The target is a DUF4160 domain-containing protein from Bdellovibrionales.

Target sequence: MPTILLLANMIKITINPNDKHRFPHVHVLHSDKSALVSLKDFSILENSGFSEKTLKKVLKVLREEQDLLLEAWSEYNG

Starting nanobody, numbered sequentially along the chain: QVQLVESGGGLVQAGGSLRLSCAASGSISSAYQIGWYRQAPGKQRELVAAIFSGGTTDYADSVKGRFTLSRDNAKNTVYLQMNSLKPEDTAVYYCNVNSGRNYWGQGTQVTVSS

Here is the predicted structure of the unmutated complex.
């Protein structure tokens, strides 16, 4: 899965290619932690290991970079 | 293909300042992320500062308030202004452009003496 953004706390934002039949979403990855976040409404679809505080920070970046992430989603899944 | 060349590194006393430049051989306006990494001996390469395509910037906690990333799209150049330098900032600094494929410069050494 290509990494689209790397946050300075080393959290990766990735997109799974060839997934165009699902809602646009990103994977949030760090070490053994993972989360799945919808790009439509920024709901957290899955969370394994991330604290609420950390995900709140991640969600702020995802909202601010939504246009980039939707464009990247379309490039990999369109 | 993008080639990246860093400059502006050197030896500086603690408390001093340096400005790093990264010149790109082509347009970087379509990159997902552009930024600066550093690697000290025996440590993993770490992201220091980044700017995302939407304009959001992100900084490592250890440099926040001291380092400022900026870009000049007309010159295809990215800068890192480093103020209040500490010995812990000693590392090789690398420019990175991520457009789906990662491009790296060869790095510029920054040495901060106490």
């Amino acid at each position: 899965m290509p990494t689209i953004l790397l946050l300075a706390n080393m959290i990766k934002i990735t997109i799974n290619p060839n997934d165009k039949h699902r809602f646009p979403h990103v994977h949030v990855l760090h070490s053994d932690k993972s989360a799945l976040v919808s790009l439509k409404d920024f709901s957290i679809l899955e969370n394994s290991g991330f604290s609420e505080k950390t995900l709140k920070k991640v969600l702020k970046v995802l909202r601010e970079e939504q246009d980039l992430l939707l464009e990247a989603w379309s490039e990999y899944n369109g | 293909q993008v080639q990246l060349v860093e400059s502006g590194g050197g030896l500086v006393q603690a408390g001093g300042s340096l400005r790093l430049s990264c010149a790109a051989s082509g347009s970087i306006s379509s990159a997902y992320q552009i930024g600066w990494y550093r690697q000290a001996p025996g440590k993993q390469r770490e992201l220091v500062a980044a700017i995302f395509s939407g304009g959001t910037t992100d900084y490592a906690d250890s440099v926040k308030g001291r380092f400022t990333l900026s870009r000049d799209n007309a010159k295809n150049t990215v800068y890192l202004q480093m103020n209040s330098l500490k010995p812990e900032d000693t590392a090789v600094y690398y420019c990175n452009v991520n457009s789906g494929r990662n491009y790296w410069g060869q790095g510029t050494q920054v040495t901060v003496s106490s």

All structures and binding effects described here are computed predictions, not measurements.

The first design combines G54R, N98H and G100R, and is predicted to outperform the starting nanobody, our initial reference. In the binder's CDR2, Arg54 keeps glycine's backbone hydrogen bond to target Glu65, lies against Glu65 and Asp67, and forms a salt bridge with the latter. In CDR3, His98 preserves the bond to the backbone of target Thr3 and adds contact with Ile4, while Arg100 only grazes the target. Positive charge plausibly suits this acidic surface, though no replacement can take sole credit. This design becomes the reference.

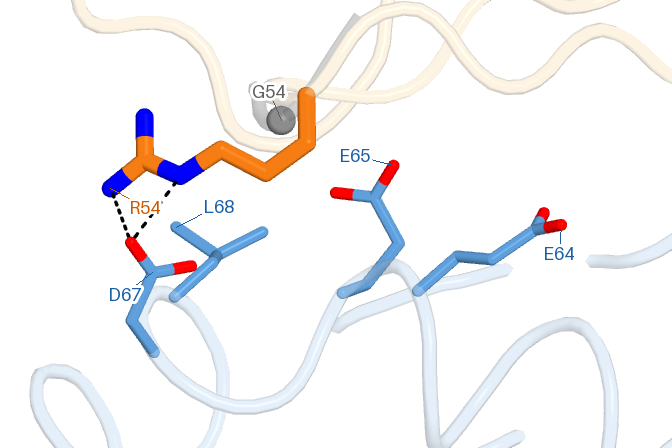
G54R beside target Glu64, Glu65, Asp67 and Leu68, with the old residue gray, the new one orange and target residues blue. Each close-up shows one of several predicted models, with close polar atoms joined by dashes; the text follows the consensus of the predictions, so the two can differ.

After R54H and R100K, the binder is expected to hold the target far more loosely than the reference does. No reliable bound structure emerges. Lysine keeps the charge at position 100, but the shorter, mostly neutral histidine would probably forfeit the salt bridge to target Asp67. Both arginines stay.

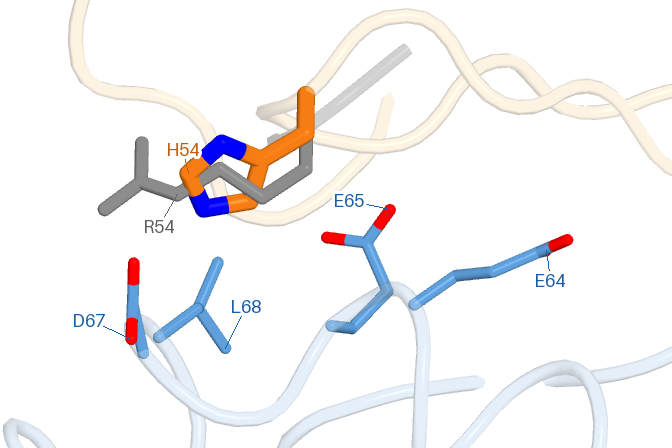
R54H near target Glu64, Glu65, Asp67 and Leu68.

With H98R and R101G, modelled binding falls below the reference. Arg98 still bonds to the backbone of target Thr3, but loses the contact histidine makes with Ile4. Binder position 101 has no lasting target contact either way, although glycine there could loosen CDR3. Neither replacement is kept.

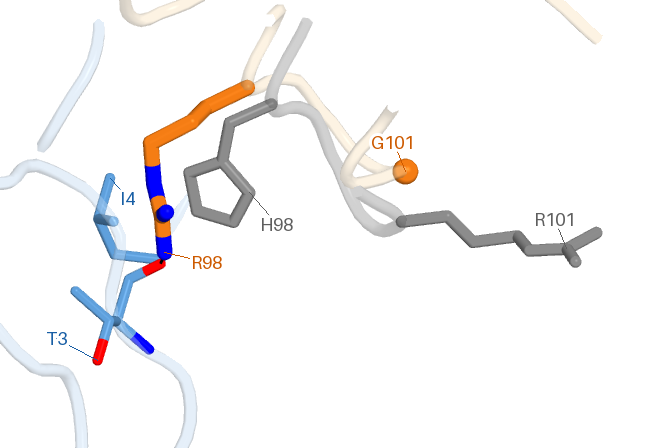
H98R and R101G with target Thr3 and Ile4.

In predicted binding, the design carrying S53M and Y59W is impaired. Met53 touches target Leu68 as serine does, but its backbone no longer bonds to Glu65, perhaps because the larger side chain shifts CDR2. Trp59, like tyrosine, only skims target Ala8. The reference stands.

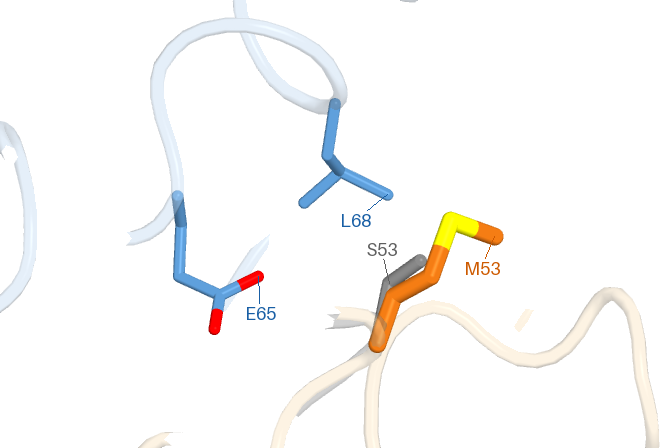
S53M alongside target Glu65 and Leu68.

With F52S included, the binder is expected to fall far short of the reference. In CDR2, Phe52 rests on target Leu5, Leu6, Leu7, Val61 and Glu65. Serine trades all this for a hydrogen bond to Glu65, and binder Ser53 and Arg54 lose their backbone bonds to that residue. This mostly hydrophobic patch appears to need a substantial nonpolar side chain, so serine is rejected.

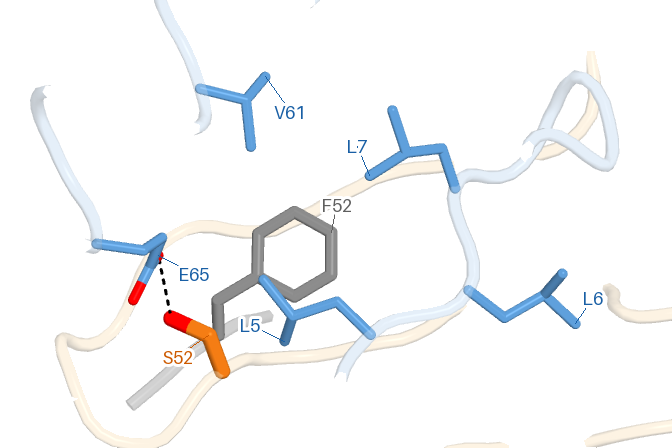
F52S among target Leu5, Leu6, Leu7, Val61 and Glu65.

Next come Y32W and H98P, whose predicted standing is far below the reference, with no dependable binding geometry. In the reference, CDR1's Tyr32 contacts target Ile4, Leu68 and Ala72 and hydrogen-bonds to Glu75. Tryptophan is bulkier and lacks the hydroxyl, while proline's side chain cannot reproduce the bond from His98 to target Thr3. Either could be responsible, and both are dropped.

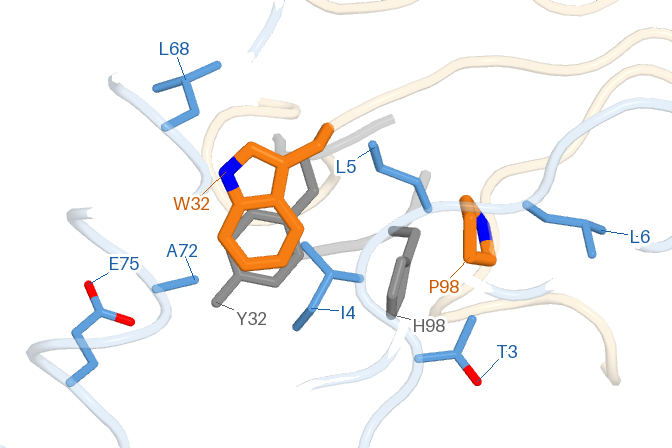
Y32W and H98P with target Thr3, Ile4, Leu68, Ala72 and Glu75.

After S53T and R54Y, the computed grip is much looser than the reference's. The binder cannot be placed with confidence, so any explanation is tentative: threonine's branch may crowd the loop near target Leu68, and tyrosine has no charge to pair with Asp67. The reference is unchanged.

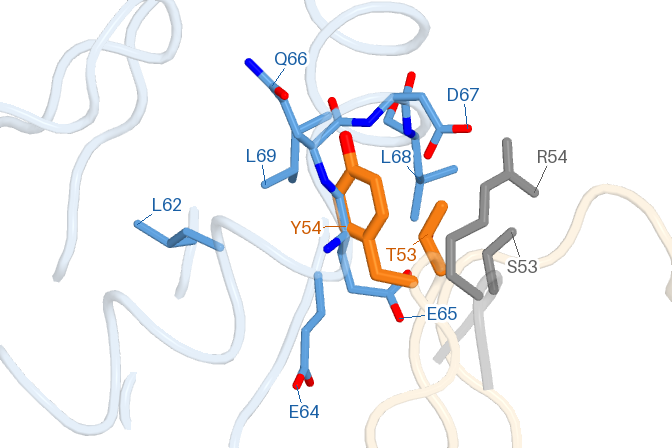
S53T and R54Y overlaid on the earlier design's pose, near target Glu65, Asp67 and Leu68.

The design with I34V and Y59F surpasses the reference in predicted binding. Binder position 34 makes no stable target contact before or after, and position 59 still just brushes target Ala8. Nearby, binder Asp58 shifts its packing from target Ala8 to Leu7, but the contacts do not explain the gain. Both replacements enter the new reference.

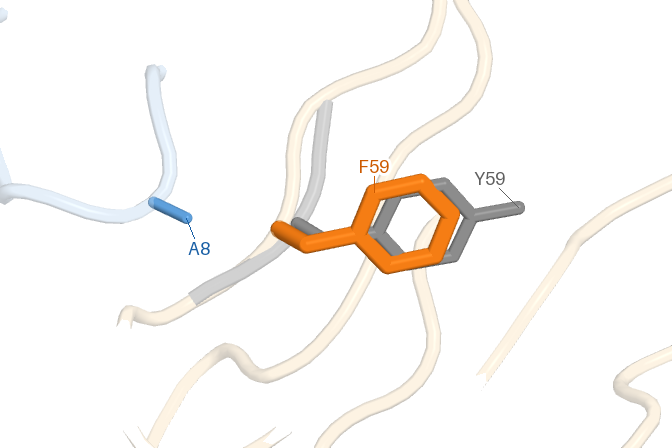
Y59F next to target Ala8.

Predicted binding improves with F52M. Methionine keeps phenylalanine's contacts with target Leu5, Val61 and Glu65, giving up Leu7. Elsewhere, binder Tyr32 regains target Ala72 and its bond to Glu75, and binder Gln33 meets target Leu5, although binder Arg100 loses a salt bridge to Glu75. A flexible hydrophobic side chain may fill the patch while letting its neighbors settle. This design is now the reference.

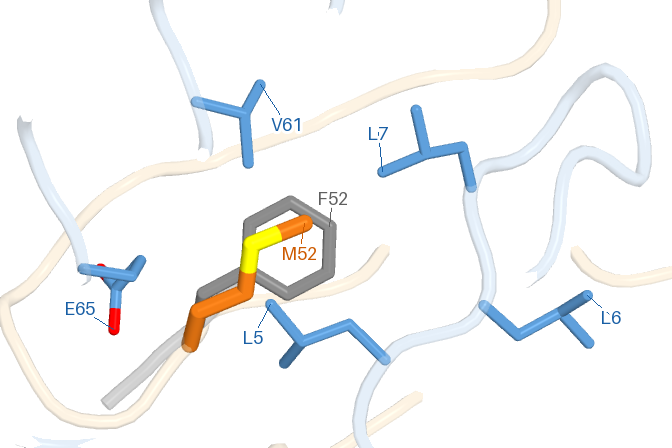
F52M among target Leu5, Leu6, Leu7, Val61 and Glu65.

When it carries M52F, T56S and F59Y, the binder is predicted to trail the reference by a wide margin. Phe52 recovers target Leu7 and Tyr59 remains peripheral, but in CDR2, Ser56 loses threonine's contact with target Val61, its hydrogen bond to Glu64 and its backbone bond to Glu65. Undoing the favorable methionine probably adds to the cost. The set is discarded.

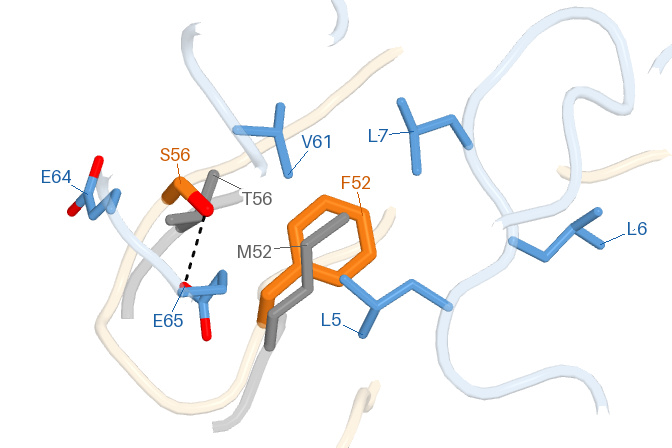
M52F and T56S with target Leu5, Leu7, Val61, Glu64 and Glu65.

For the pair T56I and R100P, the computed standing is far below the reference. Ile56 lies against target Lys60, Val61, Glu64 and Glu65 but makes none of threonine's hydrogen bonds, suggesting that packing alone is insufficient here. Pro100 also surrenders most of arginine's contact with target Tyr76. Neither is adopted.

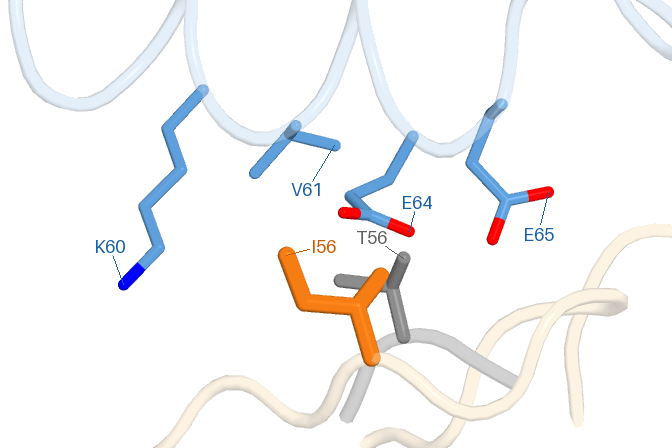
T56I facing target Lys60, Val61, Glu64 and Glu65.

After T56S alone, the modelled hold is looser than the reference's. This time serine preserves the hydrogen bonds to target Glu64 and Glu65, yet contact with Val61 disappears, and binder Tyr32 loses its links to target Ala72 and Glu75. Threonine differs only by a methyl group, which therefore seems useful alongside the hydroxyl. Thr56 stays.

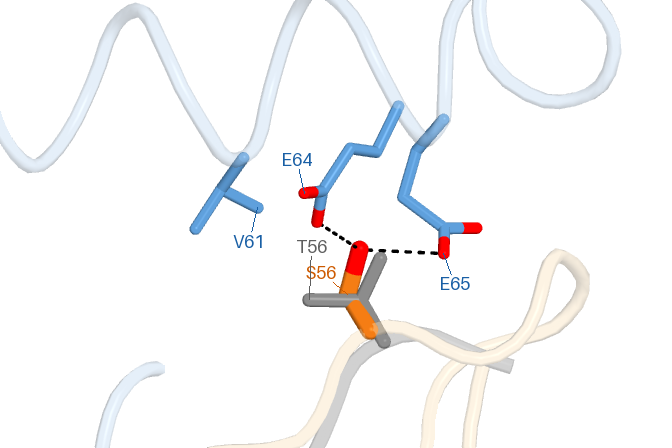
T56S facing target Val61, Glu64 and Glu65.

The H98T and R100N design underperforms the reference in predicted binding. Thr98 loses histidine's bond to the backbone of target Thr3, and Asn100 scarcely reaches Tyr76, the target ring that arginine leans on. Both side chains may be too short, and neither is retained.

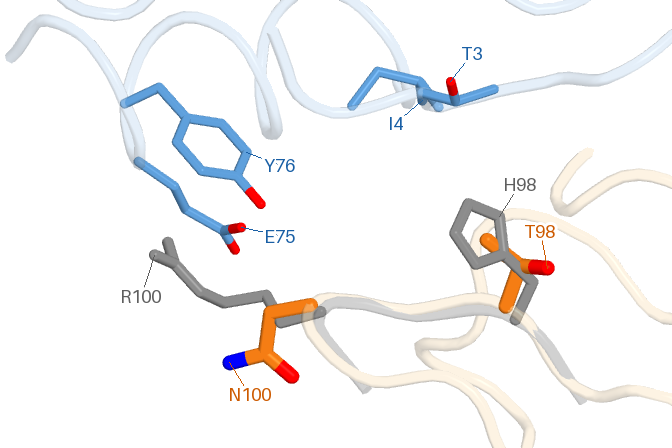
H98T and R100N with target Thr3, Ile4, Glu75 and Tyr76.

Computed binding is severely impaired by R54N, and no trustworthy complex results. In the current reference, Arg54 bonds through its backbone to target Glu65 and lies along Glu65 and Asp67, though without the earlier salt bridge. This isolated replacement suggests that arginine's length, charge or both matter beside the acidic helix. Arg54 remains.

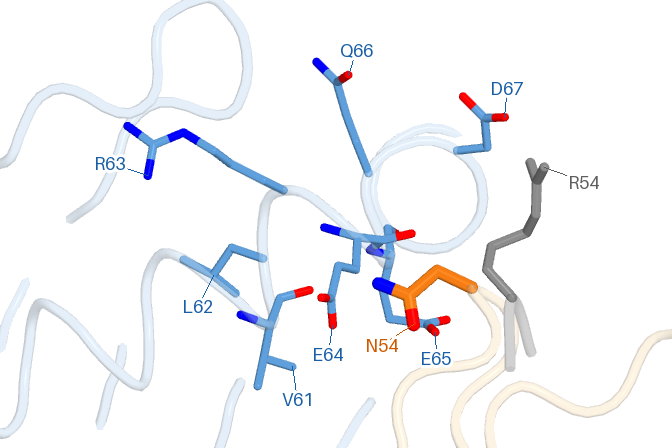
R54N overlaid on the earlier design's pose, beside target Glu64, Glu65 and Asp67.

With S30R, V34M and H98I included, the binder is expected to lag far behind the reference. In CDR1, Arg30 gains a salt bridge to target Glu71, while Met34 stays out of contact. Ile98 spreads over target Thr3 through Leu6 but loses the hydrogen bond to Thr3, and binder Ser53 and Gly55 lose their backbone bonds to target Glu65. The new contacts apparently cannot repay these losses, so the reference holds.

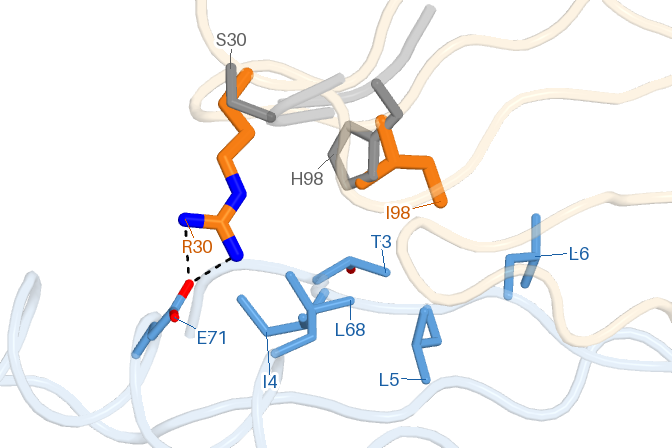
H98I and S30R with target Thr3 through Leu6, Leu68 and Glu71.

The replacements F59L and R100M rank far beneath the reference in predicted binding. Leu59 remains at the fringe of target Ala8, and Met100 contacts Glu75 as well as Tyr76. Removing a positive charge near target Glu75 may hurt, as may the lost bond between binder Gly55 and target Glu65, but the cause is unclear. Both are set aside.

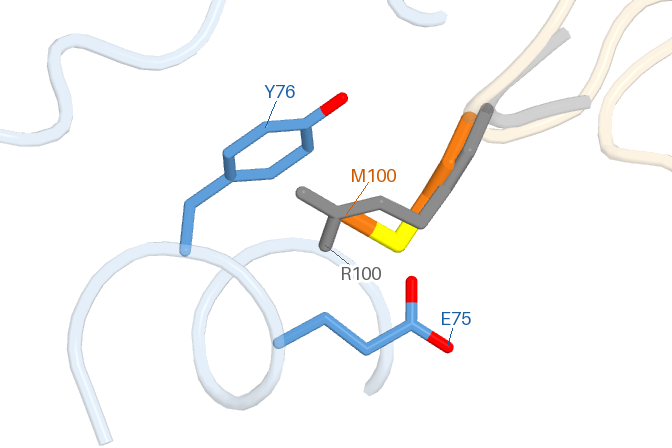
R100M beside target Glu75 and Tyr76.

After D58E, the binder is predicted to hold on far more loosely than the reference. Like aspartate, this CDR2 glutamate touches target Leu7 and bonds to the backbone of Ala8. Packing shifts elsewhere, but the contacts do not account for so large a drop; the longer side chain might be strained. Asp58 is kept.

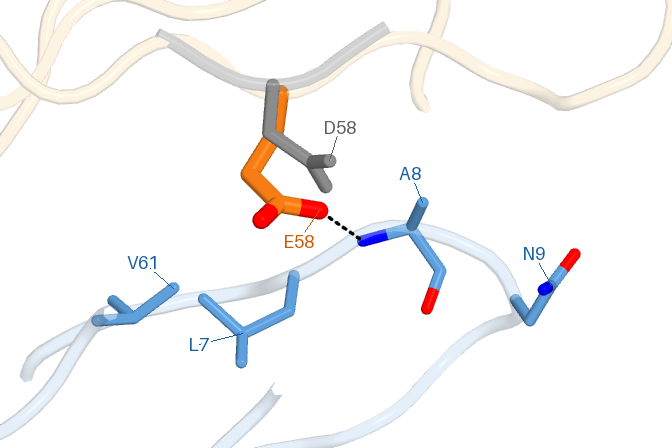
D58E near target Leu7, Ala8, Asn9 and Val61.

With S53T and G55A, modelled binding falls far below the reference. Thr53 retains serine's contacts, whereas Ala55 loses glycine's backbone bond to target Glu65, and binder Tyr32 loses its bond to Glu75. Glycine may permit a turn that alanine resists, although the replacements are not tested separately. Neither is carried forward.

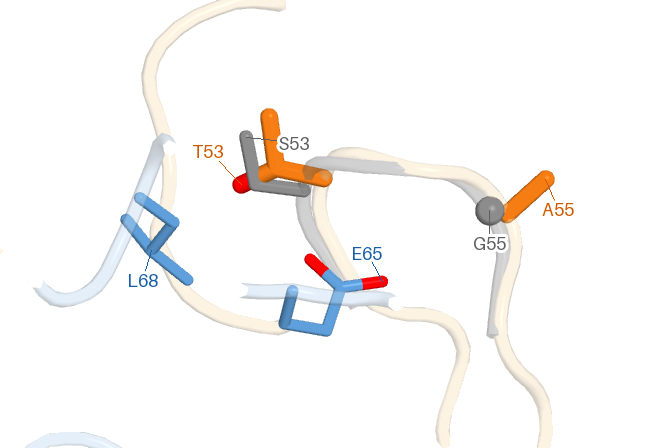
S53T and G55A alongside target Glu65 and Leu68.

The best design overall carries I34V, F52M, G54R, Y59F, N98H and G100R. It is predicted to bind far better than the starting nanobody, and its interface is modelled with confidence.

Final sequence: QVQLVESGGGLVQAGGSLRLSCAASGSISSAYQVGWYRQAPGKQRELVAAIMSRGTTDFADSVKGRFTLSRDNAKNTVYLQMNSLKPEDTAVYYCNVHSRRNYWGQGTQVTVSS

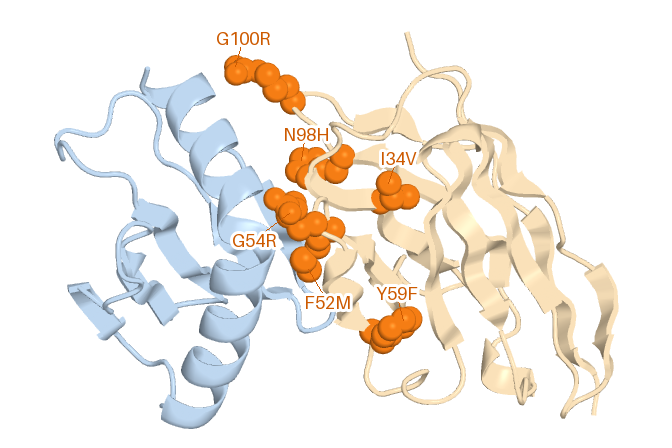
The whole final complex, with the target pale blue, the binder pale orange and side chains that differ from the start as orange spheres.

The predictions favor a binder whose CDR2 covers the target's hydrophobic patch at Leu5 and Val61 while surrounding Glu65 with hydrogen bonds. On the binder, that means a sizeable nonpolar residue at 52, with methionine preferred to phenylalanine, and small Ser53 and Gly55 bonding through their backbones. It also means a long, positive Arg54 beside target Asp67, Thr56 with both its hydroxyl and methyl, and the short Asp58 reaching the backbone of target Ala8.

Around this core, the favored binder keeps Tyr32 against target Ile4, Leu68, Ala72 and Glu75, Gln33 and His98 bonded to the target's backbone, Leu47 on target Leu6 and Ala8, and Arg100 on target Tyr76. Support for these is less direct, since they are either changed only in combinations or left untouched. The predictions argue against serine at 52 or 56, asparagine at 54 and glutamate at 58 and, more tentatively, against enlarging 53 or 55 or trading hydrogen bonds for extra hydrophobic contact.